# Designing a minibinder for a lysine-2,3-aminomutase domain protein

The target is a lysine-2,3-aminomutase C-terminal domain-containing protein from Spirochaetia, possibly just one domain of it. The binder has 84 residues.

Target sequence: MLKKHKSAPIYLFTQFNHPREITKESTAAIACFVDAGIPAMNQTVLLKGINDSVDTLVQLMQQLVSIRVKPYYLFQGDLVGGTSHFRVPLERGLELEQALRQQLSGLAMPVYAVDLPEGGGKVPLGRTYLEGRDESGAWIFRTADGDKRTYVDP

Starting binder: SERREELLEKIIEAFEELLKAIRDNPDDKEAPKALVQELLKLLSELPDEDDDDGVVVLHLGPADFDPGDVIFDFTPDFIGAAGR

Predicted structure:
Amino acid sequence: MLKKHKSAPIYLFTQFNHPREITKESTAAIACFVDAGIPAMNQTVLLKGINDSVDTLVQLMQQLVSIRVKPYYLFQGDLVGGTSHFRVPLERGLELEQALRQQLSGLAMPVYAVDLPEGGGKVPLGRTYLEGRDESGAWIFRTADGDKRTYVDP
Amino acid sequence: SERREELLEKIIEAFEELLKAIRDNPDDKEAPKALVQELLKLLSELPDEDDDDGVVVLHLGPADFDPGDVIFDFTPDFIGAAGR
């Protein structure tokens, strides 16, 4: 007979791409899993004409948090085969990521990422907020709002 | 494997029963709790086949919760490795 051993942890990954997909039924089902101690995370694909606006993505991420689902990835270009019509240009995706970071809490903010070919993995995408050092050695940052800040090492 | 496929069928059936219970009797909180526990037990019986972090991931898209409200469904296989 099988040996008694500790079972592997179980995670719930959801695939909501738009606030309208979060319904009374999905909310209730997710609550059952979360109440049972199963952590829940959501992966979104950036889709032209469907969710490629700041307002839609903010609403989605905030609704996910409200039902105890952590926004995980926001994927660039992870399309079902033959669906390039829904591809959002990377420059636009970077603008959306910046706008989301301006409006969302850290808990609600997803990781904007691309799944690199040939086993390259998922790498985060986003603006570089660290711009370098000034003459005194202080680090220079540009906030999501475009404001300059300095950070002095100890 | 044959055992994995038998478990997957039972897992799918348990999930469908969970959704039916939620839809049919919204005020009944106990039947969904029992169905989730059955589902979790079935998930825990899956063989250790893949080396993806030693976890079981349940992938659920909008169609799994409510087929009538799907805009797009890019959901991977119902049971899969993390990060896939």
């Amino acid at each position: 007979m099988l040996k008694k051993h500790k079972s592997a942890p179980i995670y719930l990954f959801t695939q909501f791409n738009h606030p309208r997909e979060i319904t009374k039924e999905s909310t209730a089902a997710i609550a059952c899993f979360v109440d049972a101690g199963i952590p829940a995370m959501n992966q979104t694909v950036l889709l032209k004409g469907i969710n490629d606006s700041v307002d839609t993505l903010v609403q989605l991420m905030q609704q996910l948090v409200s039902i105890r689902v952590k926004p995980y990835y926001l994927f660039q270009g992870d399309l079902v085969g033959g669906t390039s019509h829904f591809r959002v240009p990377l420059e636009r995706g970077l603008e959306l990521e910046q706008a989301l970071r301006q409006q969302l809490s850290g808990l609600a903010m997803p990781v904007y990422a691309v799944d690199l070919p040939e086993g390259g993995g998922k790498v985060p995408l986003g603006r570089t907020y660290l711009e370098g050092r000034d003459e005194s050695g202080a680090w220079i940052f540009r906030t999501a709002d475009g404001d300059k800040r300095t950070y002095v090492d100890p | 494997s044959e055992r994995r496929e038998e478990l997957l069928e039972k897992i799918i059936e348990a999930f469908e029963e969970l959704l039916k219970a939620i839809r049919d009797n919204p005020d009944d909180k106990e039947a969904p709790k029992a169905l989730v526990q059955e589902l979790l037990k079935l998930l825990s019986e899956l063989p250790d086949e893949d080396d993806d972090d030693g976890v079981v991931v349940l992938h659920l898209g909008p169609a799994d919760f409510d087929p009538g409200d799907v805009i797009f469904d890019f959901t991977p296989d119902f049971i899969g490795a993390a990060g896939r």

The site combines an exposed strand, target I10 to T14, with a helical surface bearing A29, C32 and F33. The starting binder pairs its own strand with the target's, lays two helices alongside, and extends a loop toward target L47 and F86.

Nothing here is measured: all structures and effects on binding are model predictions. Each variant is compared with the parent, the best design so far. Substitutions are always in the binder, and target residues are marked as such.

## 1. L39, L43 and L60

The substitutions are L39->F, L43->A and L60->K. L39 touches target F33 and L43 touches target I10. L60 rests against target L12 and makes backbone hydrogen bonds to target F13 and Q15. Quick check: is the prediction a gain, a loss or a wash?

Result: A large loss. F39 reaches target I10 and F33, and A43 still meets I10, but K60 has no lasting contact. The binder shifts and loses part of its strand pairing. A charge in a hydrophobic spot is the likeliest cause.

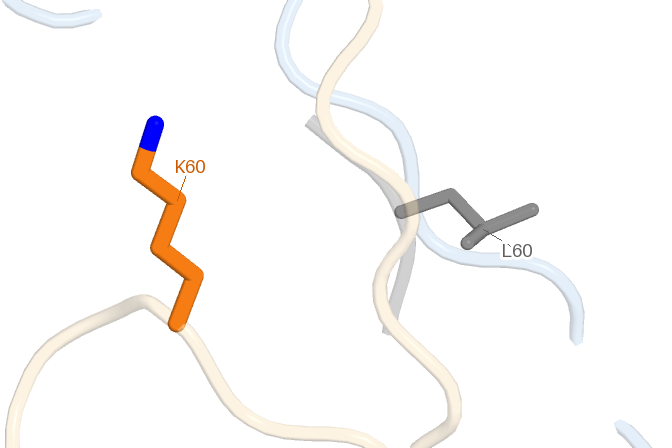
L60->K, with the parent overlaid on the new pose, the old side chain gray and the new one orange; target residues, blue in close-ups, are too distant to appear here. In every panel, a dashed line is a polar contact in that particular model; the description keeps to bonds found in a majority of the models.

## 2. R23, V36 and P62

This variant carries R23->Y, V36->F and P62->W. The original residues touch target E25, C32, and Q15 and E21, respectively. Would you expect a stronger or weaker binder?

Result: Much weaker, by prediction. Y23 hydrogen-bonds to the backbone of target S26, F36 adds target F33 and A36, and W62 moves to target F16 and S26. However, the pose shifts, and binder I22, L40 and F65 each lose a contact. Three rings together may be too bulky.

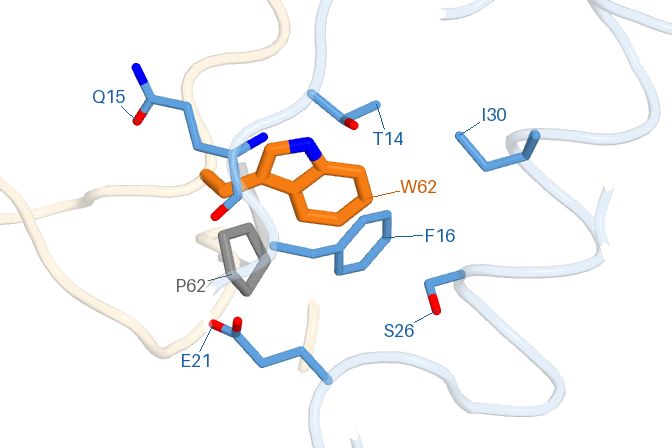
P62->W among target T14, Q15, F16, E21, S26 and I30.

## 3. L18, S44 and V56

Consider L18->F, S44->D and V56->F. L18 touches target F33, S44 grazes target S7, and V56 pairs through its backbone with target P9 and Y11. How is the computed favourability of binding affected?

Result: It goes up, and this variant becomes the parent. F18 spans target A29, C32 and F33, while D44 hydrogen-bonds to target S7. F56 keeps the pairing and also covers target A8 and I10. Burying more nonpolar surface plausibly helps, though the three substitutions share the credit.

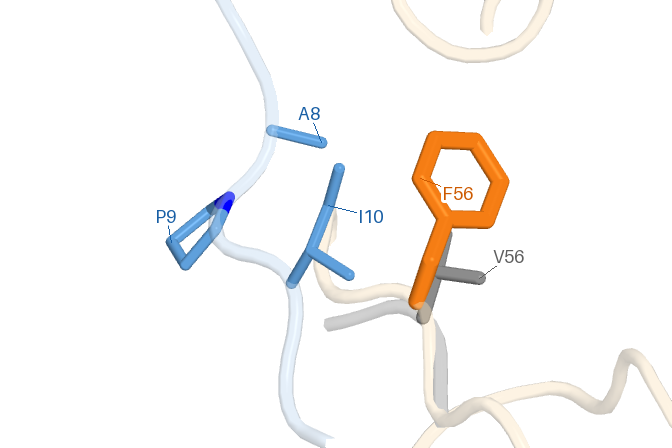
V56->F beside target A8, P9 and I10.

## 4. L39, F56 and F72

Three tyrosines enter: L39->Y, F56->Y and F72->Y. In the parent, L39 brushes target F33, F56 covers target A8 and I10, and F72 meets target L47 and F86. Is this predicted to be harmful or helpful?

Result: Harmful, apparently. Y39 lies against target F33, Y56 keeps its contacts and Y72 adds target T83, so the contacts offer little explanation. The hydroxyls may pay for leaving water without finding hydrogen-bond partners.

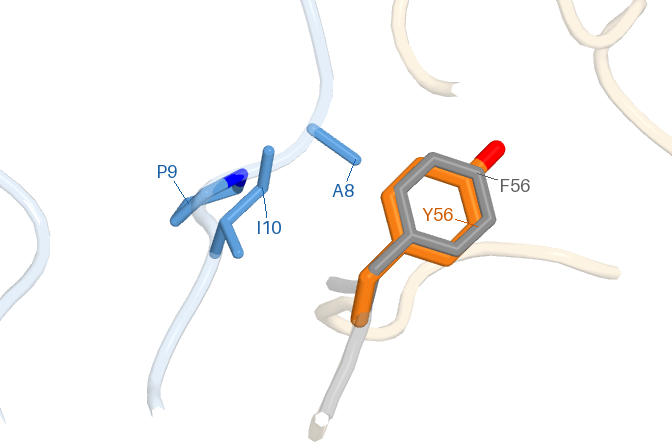
F56->Y beside target A8, P9 and I10.

## 5. D27, L60 and D69

The substitutions are D27->L, L60->E and D69->E. D27 forms a salt bridge with target K24, L60 lies against target L12 and F33, and D69 skims target R20. Which label fits the predicted effect: beneficial, detrimental or neutral?

Result: Strongly detrimental. No reliable binding pose emerges, so new contacts cannot be read. Burying a charge at position 60 is again the suspect, perhaps compounded by removing the salt bridge.

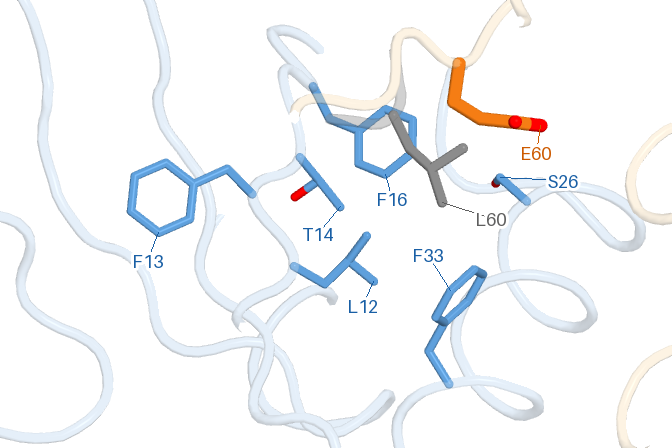
L60->E overlaid on the parent's pose, with target L12, F13, T14, F16, S26 and F33.

## 6. P26, L58 and F65

This variant carries P26->A, L58->N and F65->M. P26 touches target K24 and E25. L58 contacts target I10 and F33 and pairs with target Y11 and F13. F65 covers target E25, S26 and A29. Is the modelled complex strengthened or weakened?

Result: Greatly weakened. A26 keeps its contacts, but N58 only grazes target F13 and Q15, M65 disengages, and the binder shifts. Asparagine probably suits neither the strand conformation nor the hydrophobic surroundings of position 58.

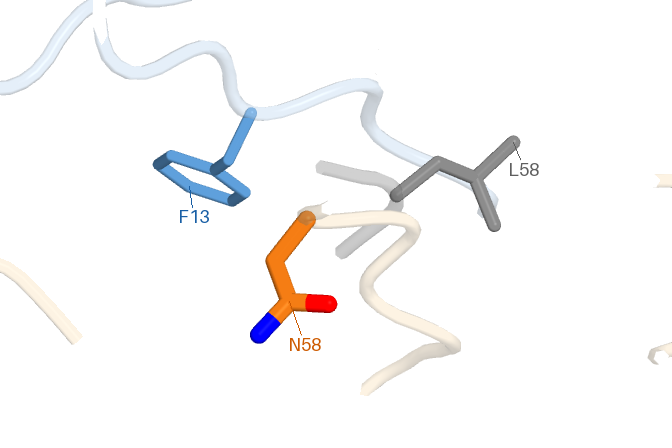
L58->N near target F13, with the parent overlaid on the new pose.

## 7. P26, L43 and T75

Take P26->L, L43->G and T75->V. The original residues touch target K24 and E25, I10, and Q15, respectively. Is the prediction a gain, a loss or a wash?

Result: A wash, and the parent stays. L26 keeps both contacts, while G43 and V75 make only faint ones. The pose shifts, losing the D27 salt bridge but bringing binder F15 onto target F33, so gains may offset losses. Tolerance of glycine also suggests that L43->A was not the main problem in variant 1.

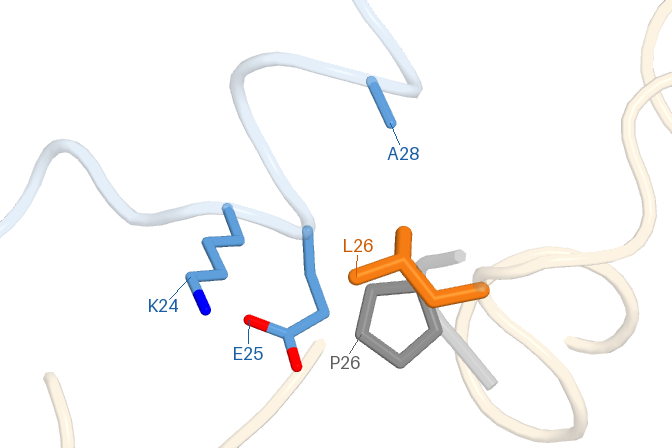
P26->L beside target K24, E25 and A28.

## 8. K29, P47 and G61

The substitutions are K29->T, P47->Y and G61->N. Neither K29 nor P47 has a lasting target contact, and G61 skims target Q15 and F16. Would you expect a stronger or weaker binder?

Result: Stronger, by prediction, and this variant becomes the parent. Y47 lies along target K4, S7, A8 and P9, with a backbone hydrogen bond to K4. Binder K33 also gains a salt bridge with target D35. Since T29 stays clear and N61 only brushes target Q15, the ring's grip on this loop is the likeliest contributor, though it is not tested alone.

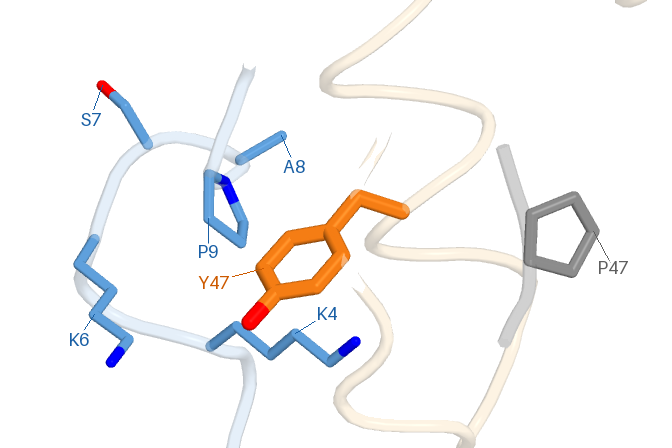
P47->Y beside target K4, K6, S7, A8 and P9, with the parent overlaid on the new pose.

## 9. R23, D53 and F78

Consider R23->T, D53->E and F78->L. R23 and F78 have no persistent target contact in the parent, and D53 grazes target K4. How is the computed favourability of binding affected?

Result: It is essentially unaffected, and the parent stays. T23 just reaches target E25, while E53 and L78 remain unengaged. These side chains seem peripheral.

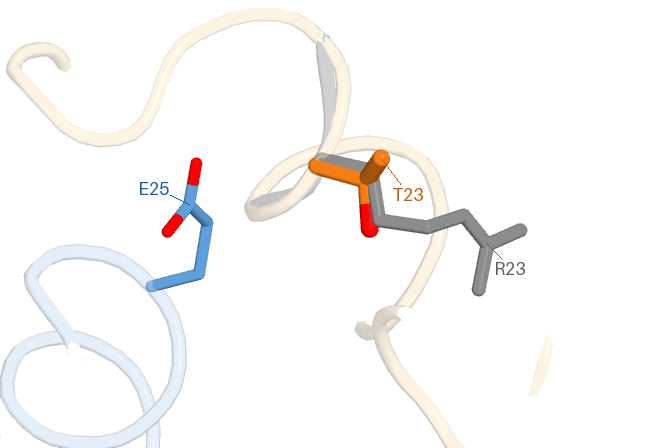
R23->T near target E25.

## 10. D44, D53 and V70

This variant carries D44->N, D53->E and V70->P. D44 now hydrogen-bonds to the backbone of target A8, while D53 and V70 brush target K4 and E21, respectively. Is this predicted to be harmful or helpful?

Result: Neither, apparently. N44 preserves the hydrogen bond, which seems to need no charge. E53 and P70 make no lasting contact. Binder I71 loses target H18 and E21, possibly offset by binder F15 meeting target F33.

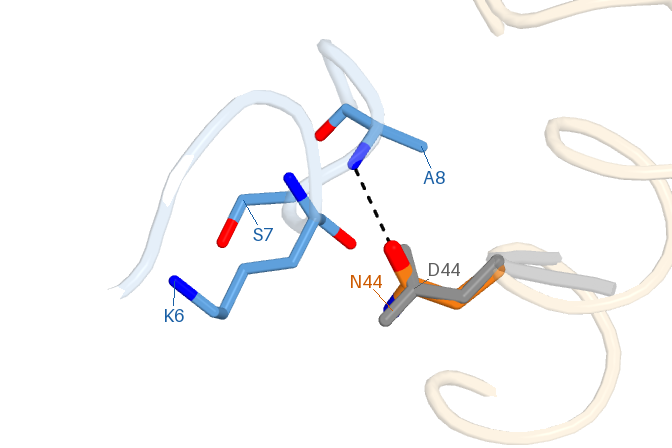
D44->N beside target K6, S7 and A8.

## 11. F56, L60 and F72

The substitutions are F56->M, L60->N and F72->R. F56 covers target A8 and I10, L60 nestles among target L12, A29 and I30, and F72 meets target L47, T83 and F86. Is the predicted effect beneficial, detrimental or neutral?

Result: Strongly detrimental. The binder shifts, M56 loses its strand pairing and meets target F33, N60 retains only glancing contacts, and R72 disengages. Position 60 appears to dislike polarity even without charge, although every such variant also changes other residues.

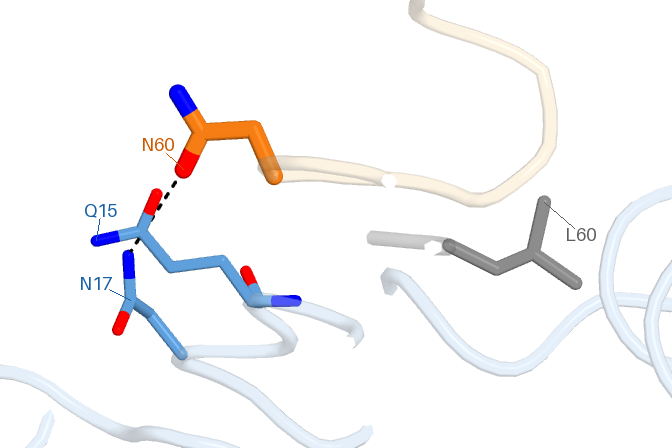
L60->N near target Q15 and N17, with the parent overlaid on the new pose.

## 12. D44, D77 and R84

Take D44->N, D77->E and R84->N. D44 bonds to the backbone of target A8, D77 has no regular partner, and R84 skims target F13. Is the modelled complex strengthened or weakened?

Result: Neither. N44 again keeps the bond, E77 stays free, and N84 only brushes target F13, Q43, Y72 and K122. Such light contacts at the binder's tail probably contribute little.

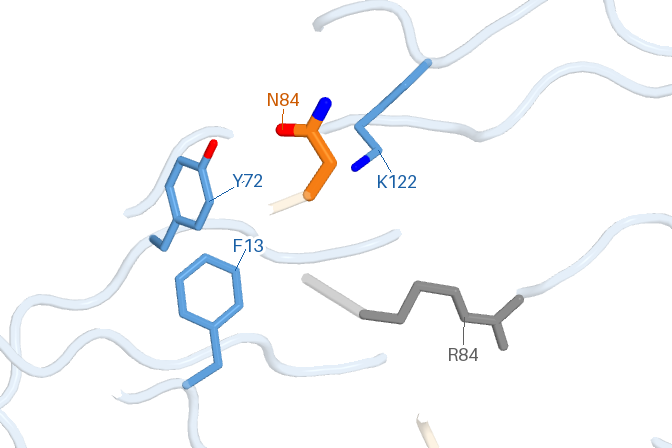
R84->N near target F13, Y72 and K122, with the parent overlaid on the new pose.

## 13. F18, Y47 and V57

This variant carries F18->Y, Y47->M and V57->Q. F18 spans target A29, C32 and F33, Y47 holds the target's K4 to P9 loop, and V57 touches target F13. Is the prediction a gain, a loss or a wash?

Result: A large loss, with no dependable pose. A hydroxyl on a nonpolar patch, a missing ring and a polar strand residue could each contribute, and their effects cannot be separated.

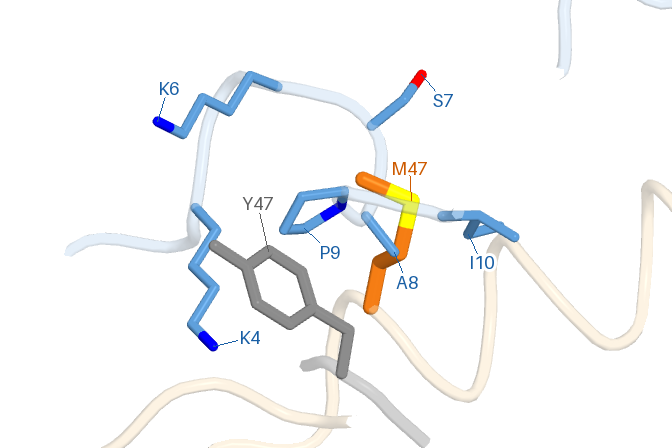
Y47->M overlaid on the parent's pose, with target K4, K6, S7, A8, P9 and I10.

## 14. L39, F65 and R84

Consider L39->H, F65->M and R84->M. L39 touches target F33, F65 covers target E25, S26 and A29, and R84 grazes target F13. Would you expect a stronger or weaker binder?

Result: Weaker, by prediction. M65 keeps the same partners, but H39 hardly reaches target F33 and M84 has no lasting contact. Binder H59 and I71 also lose contacts. Histidine may fit poorly where leucine sat, and flexible methionine may brace the loop less well than phenylalanine.

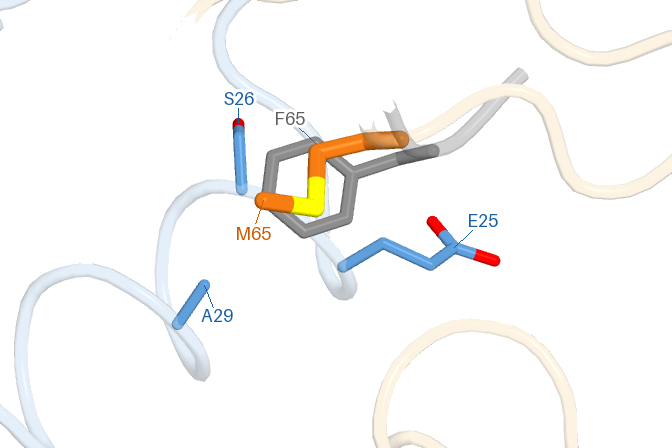
F65->M against target E25, S26 and A29.

## 15. Y47, F56 and F65

The substitutions are Y47->Q, F56->L and F65->Y. Y47 lies along target K4, S7, A8 and P9, F56 covers target A8 and I10, and F65 covers target E25, S26 and A29. How is the computed favourability of binding affected?

Result: It goes down. Q47 holds only target A8, hydrogen-bonding to its backbone. L56 keeps the pairing but loses target A8, and Y65 loses target E25. The smaller side chains at 47 and 56 probably cover too little surface.

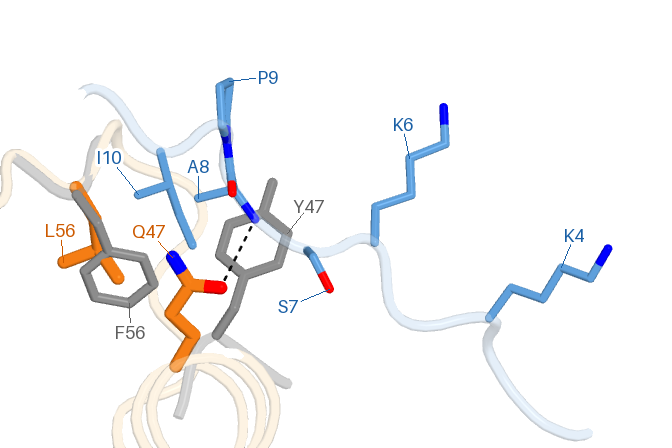
F56->L and Y47->Q beside target K4, K6, S7, A8, P9 and I10.

## 16. D27, K33 and L43

Take D27->M, K33->E and L43->K. D27 and K33 form salt bridges with target K24 and D35, respectively, and L43 touches target I10. Is this predicted to be harmful or helpful?

Result: Harmful, apparently. M27 disengages and E33 places a negative charge beside target D35. K43 hydrogen-bonds to target S7 and the A8 backbone, but this seems not to offset two lost salt bridges and a new repulsion.

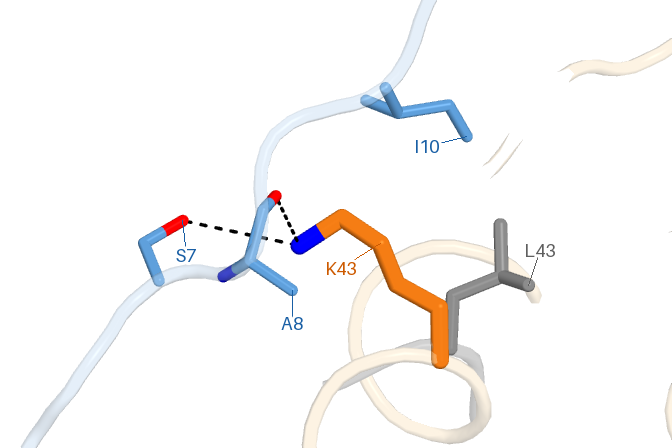
L43->K beside target S7, A8 and I10.

## 17. F18, Y47 and I71

Three leucines enter: F18->L, Y47->L and I71->L. F18 spans target A29, C32 and F33, and Y47 holds the target's K4 to P9 loop. I71 contacts target H18, R20, E21 and I50. Is the predicted effect beneficial, detrimental or neutral?

Result: Strongly detrimental. L18 keeps only target F33, binder L47 merely grazes target S7 and A8, and L71 loses its hold. The K33 salt bridge also disappears. Shape seems to matter here as well as hydrophobicity.

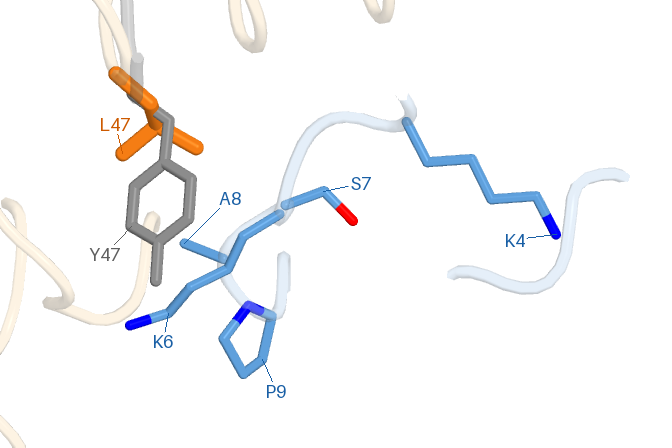
Y47->L beside target K4, K6, S7, A8 and P9.

## What this target wants

The best design is variant 8, predicted to bind better than the start and with a confidently modelled interface. It carries L18->F, K29->T, S44->D, P47->Y, V56->F and G61->N.

Final binder: SERREELLEKIIEAFEEFLKAIRDNPDDTEAPKALVQELLKLLDELYDEDDDDGVFVLHLNPADFDPGDVIFDFTPDFIGAAGR

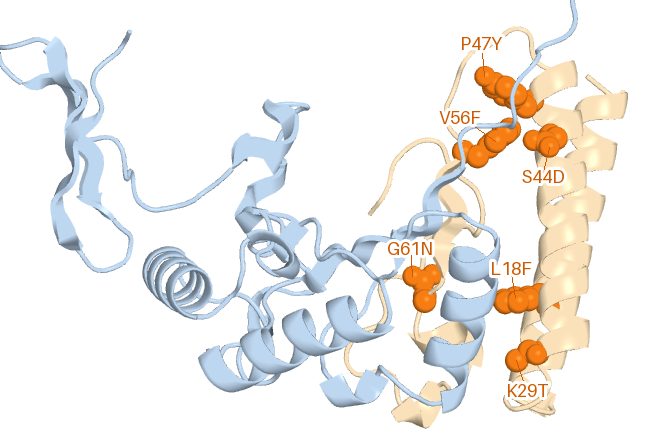
The final complex, with the target pale blue, the binder pale orange and side chains that differ from the start as orange spheres.

All substitutions were made in threes, so preferences at single positions are inferences. The predictions favor a binder strand paired with target P9 to F13, with hydrophobic L58 and L60 facing target I10, L12, A29, I30 and F33. Every variant with a polar or charged residue at either position fares far worse.

Around that strand, they favor broad rings: F18 over target A29, C32 and F33, F56 over target A8 and I10, and Y47 along the target's K4 to P9 loop. They also favor keeping L39, and F65, I71 and F72 in the long loop. At the rim, D27 and K33 complement target K24 and D35, while position 44 accepts aspartate or asparagine. Positions 53, 77 and 78 tolerate the conservative changes tried.

The predictions argue against shrinking the rings, swapping the interface phenylalanines for tyrosine, crowding in several bulky residues at positions 23, 36 and 62, or placing an acid beside target D35.